Q: The target is an SRPBCC family protein from Actinomycetota: MSTGSASITIDRPPAEVWAAIADITRMGDWSPECIAGRWVGGATGPAIGATFEGDNVAKLAGRTIKKWTTTSEVTACEPGAVFEFVAEGYTTWRYSFEAAGTGTRVTETFDYTAKGFMGFVYDKVLFRPKAMTKGMQRTLERVKAGLEHP

The starting antibody Fv, with each chain numbered sequentially, is: VH: QVQLVQSGAEVKKPGSSVKVSCKASGGISDSLIIGWVRQAPGQGLEWVGSVLFAYDKANYARKFQGRVTITADKSSNIAYMELTSLRFEDTAVYYCARALLFFDEASGILRLAGLDVWGQGTTVTVSS VL: QSALTQPPSASGSPGQSVTISCTGTYNDVEASRSVSWYQQHAGKVPKLMIFEVSIRASGVPDRFSGSKSGNTASLTVSGLQAEDEADYYCSSYLLDDDEFVFGGGTKLTVL

In silico complex, binder last:
């Protein structure tokens, strides 16, 4: 099974970087696909068991061709250290934060446990680590830019 | 665009086997998945199974598990579907089709999204 | 039998709109984003019209649209034309089973 990982150093303290990433209402600032995020089910912020929705679009030649909502549940939440959630019950997204001098080394990982035929296709056809790592790196770069150059 | 051309009609006796071919041409990639769908006379569409062409990795609908074998020969660009222990109810038109892959970046889910390029169909008649 | 239920027939007059339903379980329709629709004229091969619930296949006119609500997916054909007379099948890809399932089909008649 493939997992992917990307890392970046952001010149801000771990607590500040963590708070920006754990605020899923800012997902539209970082994600190329998610345009809005919101806490649901009585949740008001990051906490284990909190659920949130992301509104997503797919575009072709600049036109929106599909819209849908993704539901996620927070599974790890340690301010300044970790933020983790499971999207649609399938994909685990994890952010870890380590002090790096005056800044923070952020590591983003995903873990997709696909079975059977589609798991084989996933591993052999998508080249998941490379393609996902490029997208993850771009997301981390957007977070870095937003925090360092507000 | 990919084109799919199938082998000709077959008449078979009950208890025998049939092997239908599907030749792919026109821009074959490592992501090519060929699915097989059948349609009995006057009836709807029914999924049989698929093969990831470049790796000869097959998947079968539960109904056909144990009676069907789906393969791909990369050197000839031909996929095959073989159905054994034929019964009268296996009389149908058998189609091959290219399956679309869709990757949902928000959820990380990969799925087959539909069947966009179809072969012309192969009529298999099971008759005594 | 198919797990997806379609009405056996539908009809409309030229210029009107017709909606064909496709109802299944939560996993067949509401959770699945792989709902697709096929048009089949008599004696012809099926043609993909809609995939991923609402995305039109290449060359399919804008008068064909797809949607879903709860456990029901819908194909709407607006501005109905004589050439739209055909059988229509919905399908969903079931991720846990690695299979497509098909609806039983709807015969659309243009009056």
């Amino acid at each position: 099974m493939s997992t992917g990982s990307a890392s970046i150093t952001i010149d801000r303290p771990p607590a500040e970087v963590w708070a920006a990433i754990a605020d899923i209402t800012r997902m539209g600032d970082w994600s190329p696909e998610c345009i809005a995020g919101r806490w649901v089910g009585g949740a008001t912020g990051p906490a284990i068991g909190a659920t949130f929705e992301g509104d997503n679009v797919a575009k072709l030649a600049g036109r929106t061709i599909k819209k849908w909502t993704t539901t996620s549940e927070v599974t790890a939440c340690e301010p300044g250290a970790v933020f983790e959630f499971v999207a649609e019950g399938y994909t685990t997204w994890r952010y870890s934060f380590e002090a790096a001098g005056t800044g923070t080394r952020v590591t983003e990982t995903f873990d997709y446990t696909a079975k059977g035929f589609m798991g084989f296709v996933y591993d052999k056809v998508l080249f998941r680590p490379k393609a996902m790592t490029k997208g993850m790196q771009r997301t981390l770069e957007r977070v870095k830019a937003g925090l360092e150059h507000p | 665009q990919v084109q799919l051309v199938q082998s000709g009609a077959e008449v078979k006796k009950p208890g025998s086997s049939v092997k239908v071919s599907c030749k792919a041409s026109g821009g074959i990639s490592d992501s090519l998945i060929i699915g097989w769908v059948r349609q009995a006379p006057g009836q709807g569409l029914e999924w049989v199974g698929s093969v990831l062409f470049a790796y000869d990795k097959a998947n079968y609908a539960r109904k056909f598990q144990g009676r069907v074998t789906i393969t791909a020969d990369k050197s000839s660009n031909i996929a095959y579907m073989e159905l054994t222990s034929l019964r009268f109810e296996d009389t149908a038109v058998y189609y091959c089709a290219r399956a679309l892959l869709f990757f949902d970046e928000a959820s990380g889910i990969l799925r087959l999204a539909g069947l966009d390029v179809w072969g012309q169909g192969t009529t298999v008649t099971v008759s005594s | 039998q198919s797990a997806l239920t379609q009405p056996p027939s539908a009809s409309g007059s030229p210029g009107q709109s017709v909606t064909i339903s496709c109802t299944g379980t939560y996993n067949d329709v509401e959770a699945s984003r792989s709902v697709s629709w096929y048009q089949q004229h008599a004696g012809k091969v099926p043609k993909l019209m809609i995939f991923e619930v609402s995305i039109r296949a290449s060359g399919v006119p804008d008068r064909f649209s797809g949607s879903k609500s709860g456990n029901t997916a819908s194909l709407t054909v607006s501005g109905l034309q004589a050439e739209d007379e055909a059988d229509y099948y919905c399908s969903s890809y079931l991720l846990d089973d690695d299979e497509f399932v098909f609806g039983g089909g709807t015969k659309l008649t243009v009056l």

A: All structures and binding effects here come from computation, not measurement.

Q: VL Asp98 rests against target Phe117 and hydrogen-bonds to its backbone. Suppose the first round changes VL aspartate 98 to asparagine. Would the model make this a poorer binder?

A: No, about as good as before, so the starting design remains the reference, the best so far. Asn98 still touches target Phe117 and bonds to the backbone of Met118 instead, suggesting the charge is dispensable.

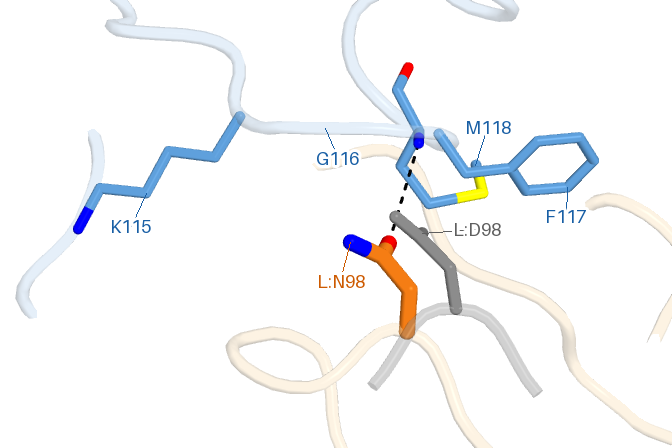
VL aspartate 98 to asparagine is shown near target Phe117 and Met118, with the old side chain gray, the new one orange and target residues blue. Dashes in these pictures mark polar contacts in a single prediction; the text goes by what most predictions agree on, which may be fewer bonds.

Q: VL Ala31 has no steady contact with the target. Assume VL alanine 31 to phenylalanine is introduced. Is binding predicted to drop?

A: No, it's predicted to rise, and this becomes the reference. Phe31 makes no lasting contact either. Elsewhere, VH Gly108 gains a backbone hydrogen bond to target Tyr122, but the contacts don't clearly explain the improvement.

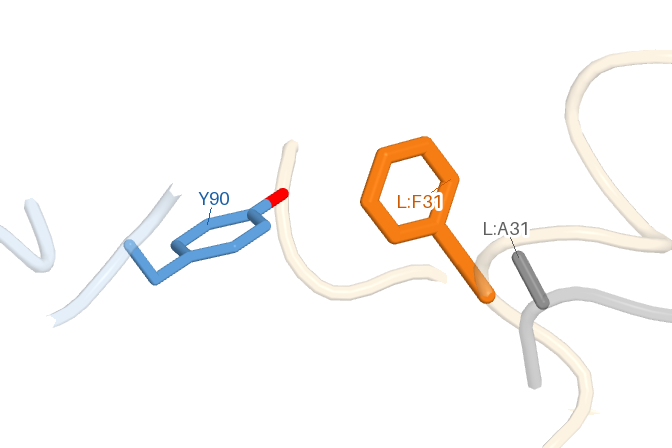
VL alanine 31 to phenylalanine is shown with target Tyr90.

Q: VL Arg33 forms a salt bridge with target Glu88 and a backbone hydrogen bond to Lys66. How does VL arginine 33 to asparagine affect the bound state?

A: Its predicted stability is essentially unaltered, and the reference stays. Asn33 keeps the backbone bond and meets target Trp68, perhaps offsetting the lost salt bridge.

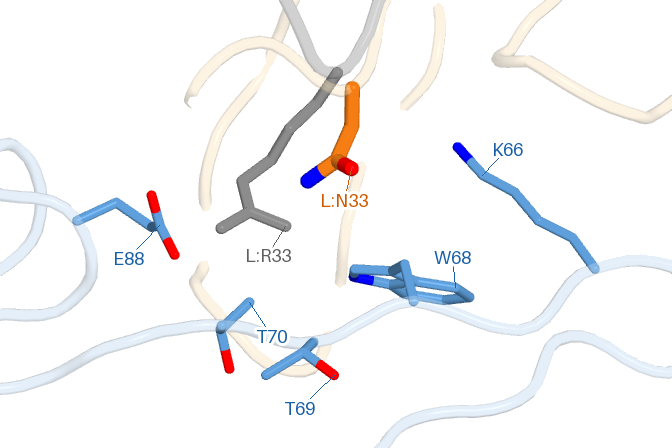
VL arginine 33 to asparagine is shown with target Lys66, Trp68 and Glu88.

Q: In CDR-H3, VH Gly108 bonds through its backbone to target Tyr122. Is the VH glycine 108 to proline variant worse at binding than the reference?

A: Yes, it's predicted to be far worse and is dropped. No reliable pose emerges. Proline lacks an amide hydrogen and restricts the backbone, so it may break that bond or distort the loop.

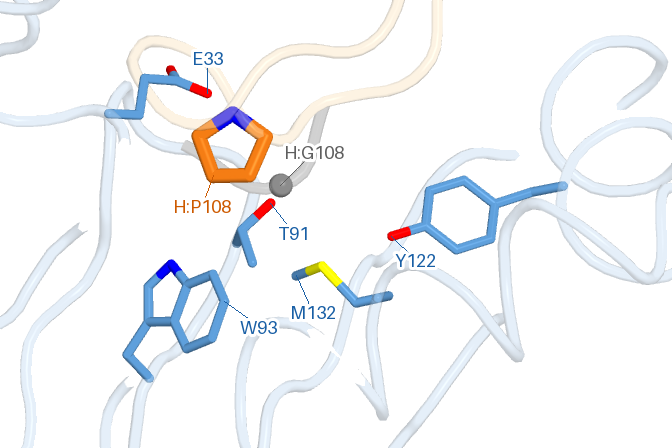
VH glycine 108 to proline is laid onto the earlier pose, near target Trp93, Tyr122 and Met132.

Q: VH Asn59 touches target Phe117. VH Asp104 lies against target Trp68 and hydrogen-bonds to it, near the like-charged Glu33. What's the outcome of VH asparagine 59 to tryptophan together with VH aspartate 104 to asparagine?

A: A large reduction in predicted binding, so neither is kept. The antibody can't be placed with confidence, and either replacement could be responsible.

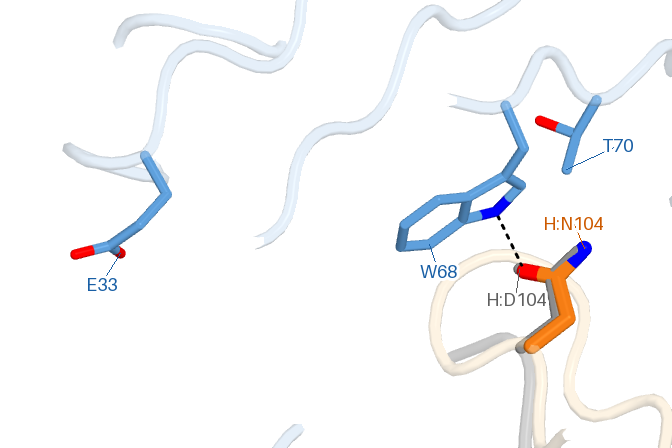
VH aspartate 104 to asparagine is shown with target Glu33 and Trp68.

Q: Suppose that same partner of target Trp68 changes alone, VH aspartate 104 to lysine. Would this be a poorer binder?

A: Yes, a far poorer one by prediction, and the reference stands. Again there is no trustworthy pose. A positive charge might seem to suit target Glu33, but aspartate's short reach and hydrogen bond to Trp68 probably matter more.

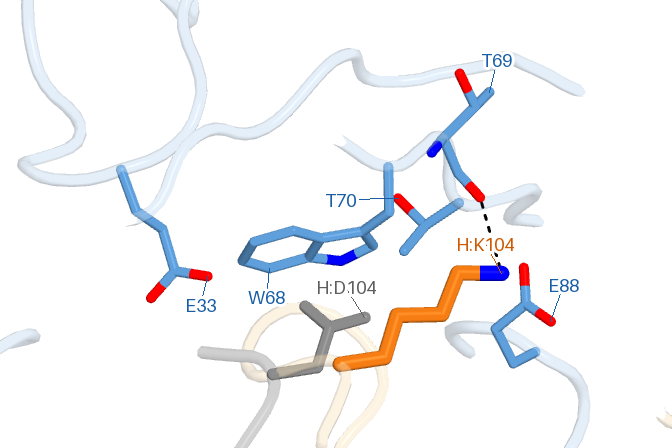
VH aspartate 104 to lysine is shown with target Glu33, Trp68 and Glu88.

Q: VH Leu110 nestles against target Met118, Val121 and Tyr122, while VL Arg33 engages target Lys66 and Glu88. Assume VH leucine 110 to isoleucine and VL arginine 33 to tyrosine are introduced. Is binding predicted to drop?

A: Yes, it is, and both are discarded. Ile110 trades target Val121 for Leu126, while Tyr33 only grazes the target and loses the salt bridge. This round can't separate their effects.

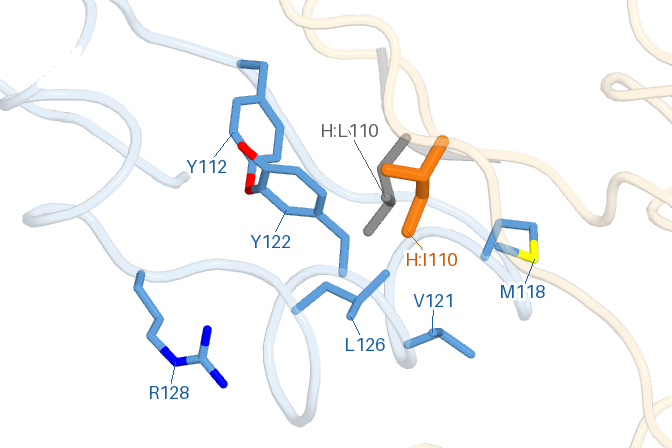
VH leucine 110 to isoleucine is shown with target Met118, Val121, Tyr122 and Leu126.

Q: In CDR-H2, VH Leu52 sits on the target helix at Phe117, Phe120 and Val121. What does VH leucine 52 to phenylalanine do to the bound state?

A: Its modelled stability hardly changes, so the reference holds. The ring keeps those contacts and adds target Lys124, so there seems to be room for an aromatic side chain.

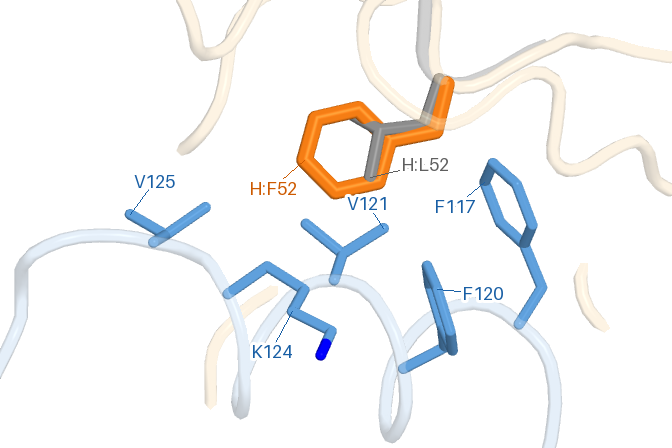
VH leucine 52 to phenylalanine is shown near target Phe117, Phe120 and Lys124, with the old binder laid onto the new pose.

Q: VH Leu112 touches target Met118, and VL Asp96 hydrogen-bonds to target Tyr90. Is a variant with VH leucine 112 to valine and VL aspartate 96 to serine worse than the reference?

A: Yes, its computed binding is worse, and it's set aside. Val112 still reaches target Met118, but Ser96 has no steady partner, and CDR-H3 loses some packing elsewhere. The missing hydrogen bond may contribute, though neither replacement is isolated.

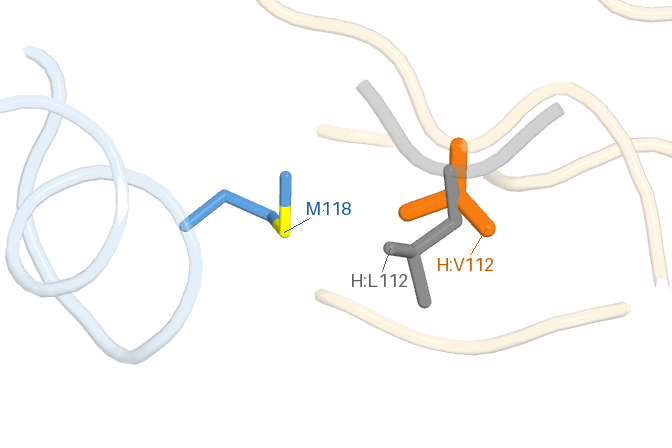
VH leucine 112 to valine is shown near target Met118, with the old binder laid onto the new pose.

Q: Back at VH Leu110, against target Met118, Val121 and Tyr122, what's the outcome of VH leucine 110 to valine alone?

A: A predicted reduction in binding, so leucine stays. Like isoleucine, valine picks up target Leu126 but loses Val121. Side chains that branch next to the backbone apparently fit less well here.

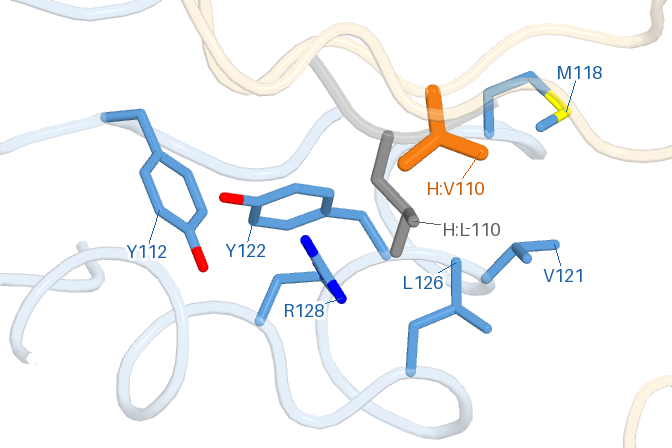
VH leucine 110 to valine is shown with target Met118, Val121, Tyr122 and Leu126.

Q: VH Glu105 makes a backbone hydrogen bond to target Glu33 despite their like charges, and VL Phe31 has no steady contact. Suppose a round brings VH glutamate 105 to glutamine and VL phenylalanine 31 to valine. Would binding be poorer?

A: No, it's expected to be about as good, and the reference is unchanged. Gln105 lies against target Glu33 without the repulsion or the hydrogen bond. Those changes may cancel, as might the two replacements.

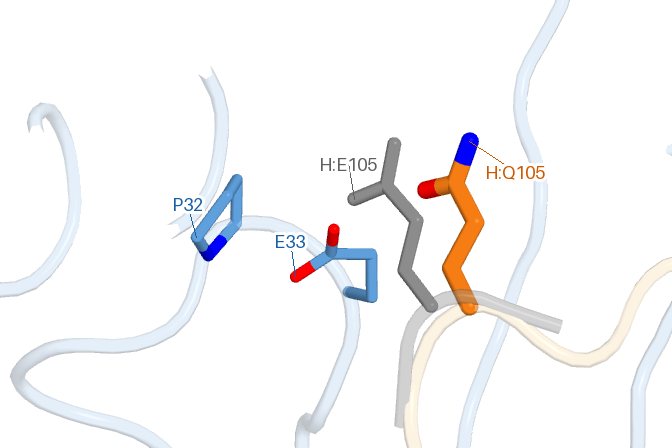
VH glutamate 105 to glutamine is shown with target Pro32 and Glu33.

Q: VH Leu52 contacts target Phe117, Phe120 and Val121, and VH Gly108 offers only its backbone bond to target Tyr122. Assume VH leucine 52 to tyrosine and VH glycine 108 to lysine are introduced. Is binding predicted to drop?

A: No, it's predicted to rise sharply, and both enter the reference. Tyr52 adds target Lys124 to the old contacts. Lys108 keeps the backbone bond, lies along target Trp93 and Phe110, and touches Met132, hydrogen-bonding to its backbone. Lysine's long hydrocarbon stem and polar tip plausibly suit that site. Since phenylalanine at VH 52 changes little, lysine may contribute more, but it is never tried alone.

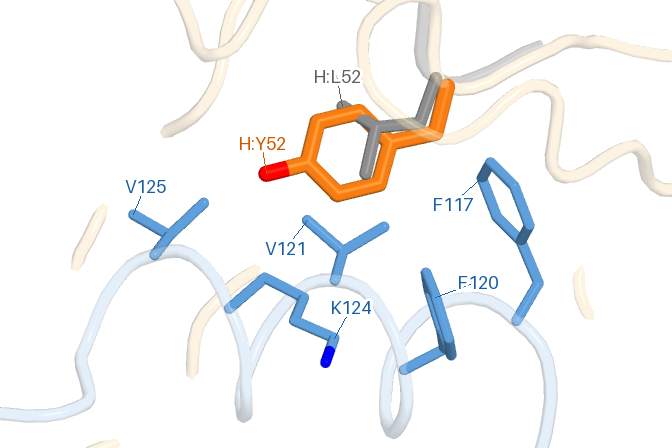
VH leucine 52 to tyrosine is shown near target Phe117, Phe120 and Lys124, with the old binder laid onto the new pose.

Q: VH Phe102 leans on target Lys66 and Trp68. How would you characterise the impact of VH phenylalanine 102 to methionine?

A: The modelled bound state is destabilised, so phenylalanine stays. Met102 retains target Lys66 but loses Trp68, suggesting that contact between the aromatic rings is useful.

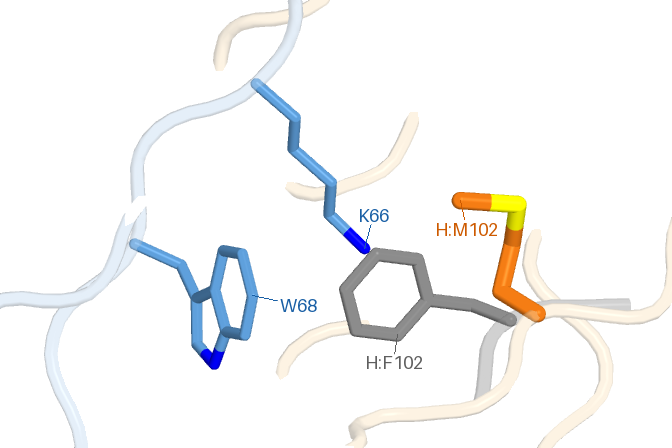
VH phenylalanine 102 to methionine is shown with target Lys66 and Trp68.

Q: VH Leu110 now touches target Met118, Val121, Tyr122, Val125 and Leu126. Is VH leucine 110 to phenylalanine worse than the reference?

A: Yes, predicted binding is far worse, and it isn't kept. The ring reaches target Met132 but gives up Met118, Val121 and Leu126, probably because it is too bulky to sit where leucine does.

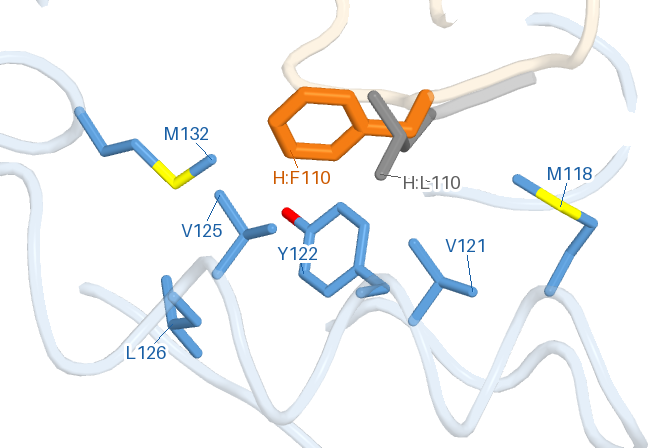
VH leucine 110 to phenylalanine is shown with target Met118, Val121, Tyr122 and Met132.

Q: VH Ala106 has a backbone hydrogen bond to target Trp93. What's the binding outcome of VH alanine 106 to valine?

A: A predicted improvement, which is carried forward. Val106 keeps the bond and adds contacts with target Asn56 and Thr70, likely filling space that alanine leaves empty.

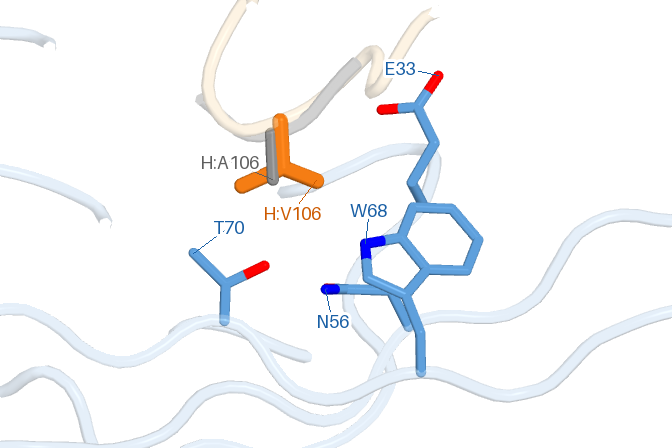
VH alanine 106 to valine is shown with target Asn56 and Thr70.

Q: Which design is best overall?

A: The one combining VL Phe31 with VH Tyr52, Val106 and Lys108, predicted to bind far better than the start: VH: QVQLVQSGAEVKKPGSSVKVSCKASGGISDSLIIGWVRQAPGQGLEWVGSVYFAYDKANYARKFQGRVTITADKSSNIAYMELTSLRFEDTAVYYCARALLFFDEVSKILRLAGLDVWGQGTTVTVSS VL: QSALTQPPSASGSPGQSVTISCTGTYNDVEFSRSVSWYQQHAGKVPKLMIFEVSIRASGVPDRFSGSKSGNTASLTVSGLQAEDEADYYCSSYLLDDDEFVFGGGTKLTVL

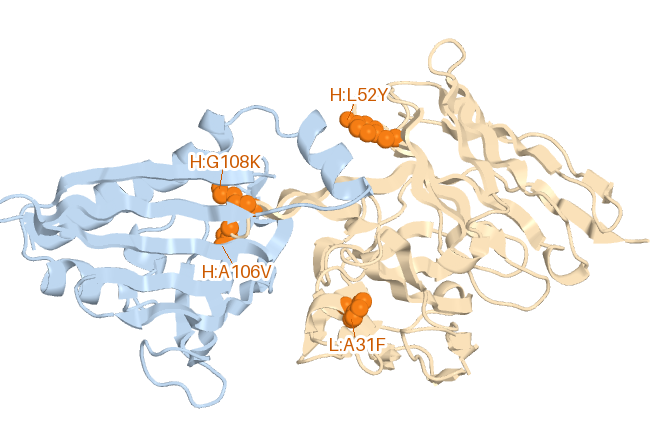
The final complex is shown with the target pale blue, the binder pale orange and the side chains that differ from the start as orange spheres.

Q: What does this target want from a binder?

A: The predictions favor hydrophobic cover for the target helix around Phe117, Met118 and Val121, with leucine at VH 110 and room for an aromatic ring at VH 52. Against the target's strands, they favor phenylalanine at VH 102 and aspartate at VH 104 near target Trp68, valine at VH 106, and lysine at VH 108, seen only alongside VH Tyr52. VL Asp96 seems worth keeping for its bond to target Tyr90, and VL Phe31 helps for unclear reasons, while VL 33 and 98 tolerate asparagine. The predictions argue against proline at VH 108, lysine at VH 104, methionine at VH 102, and either valine or phenylalanine at VH 110.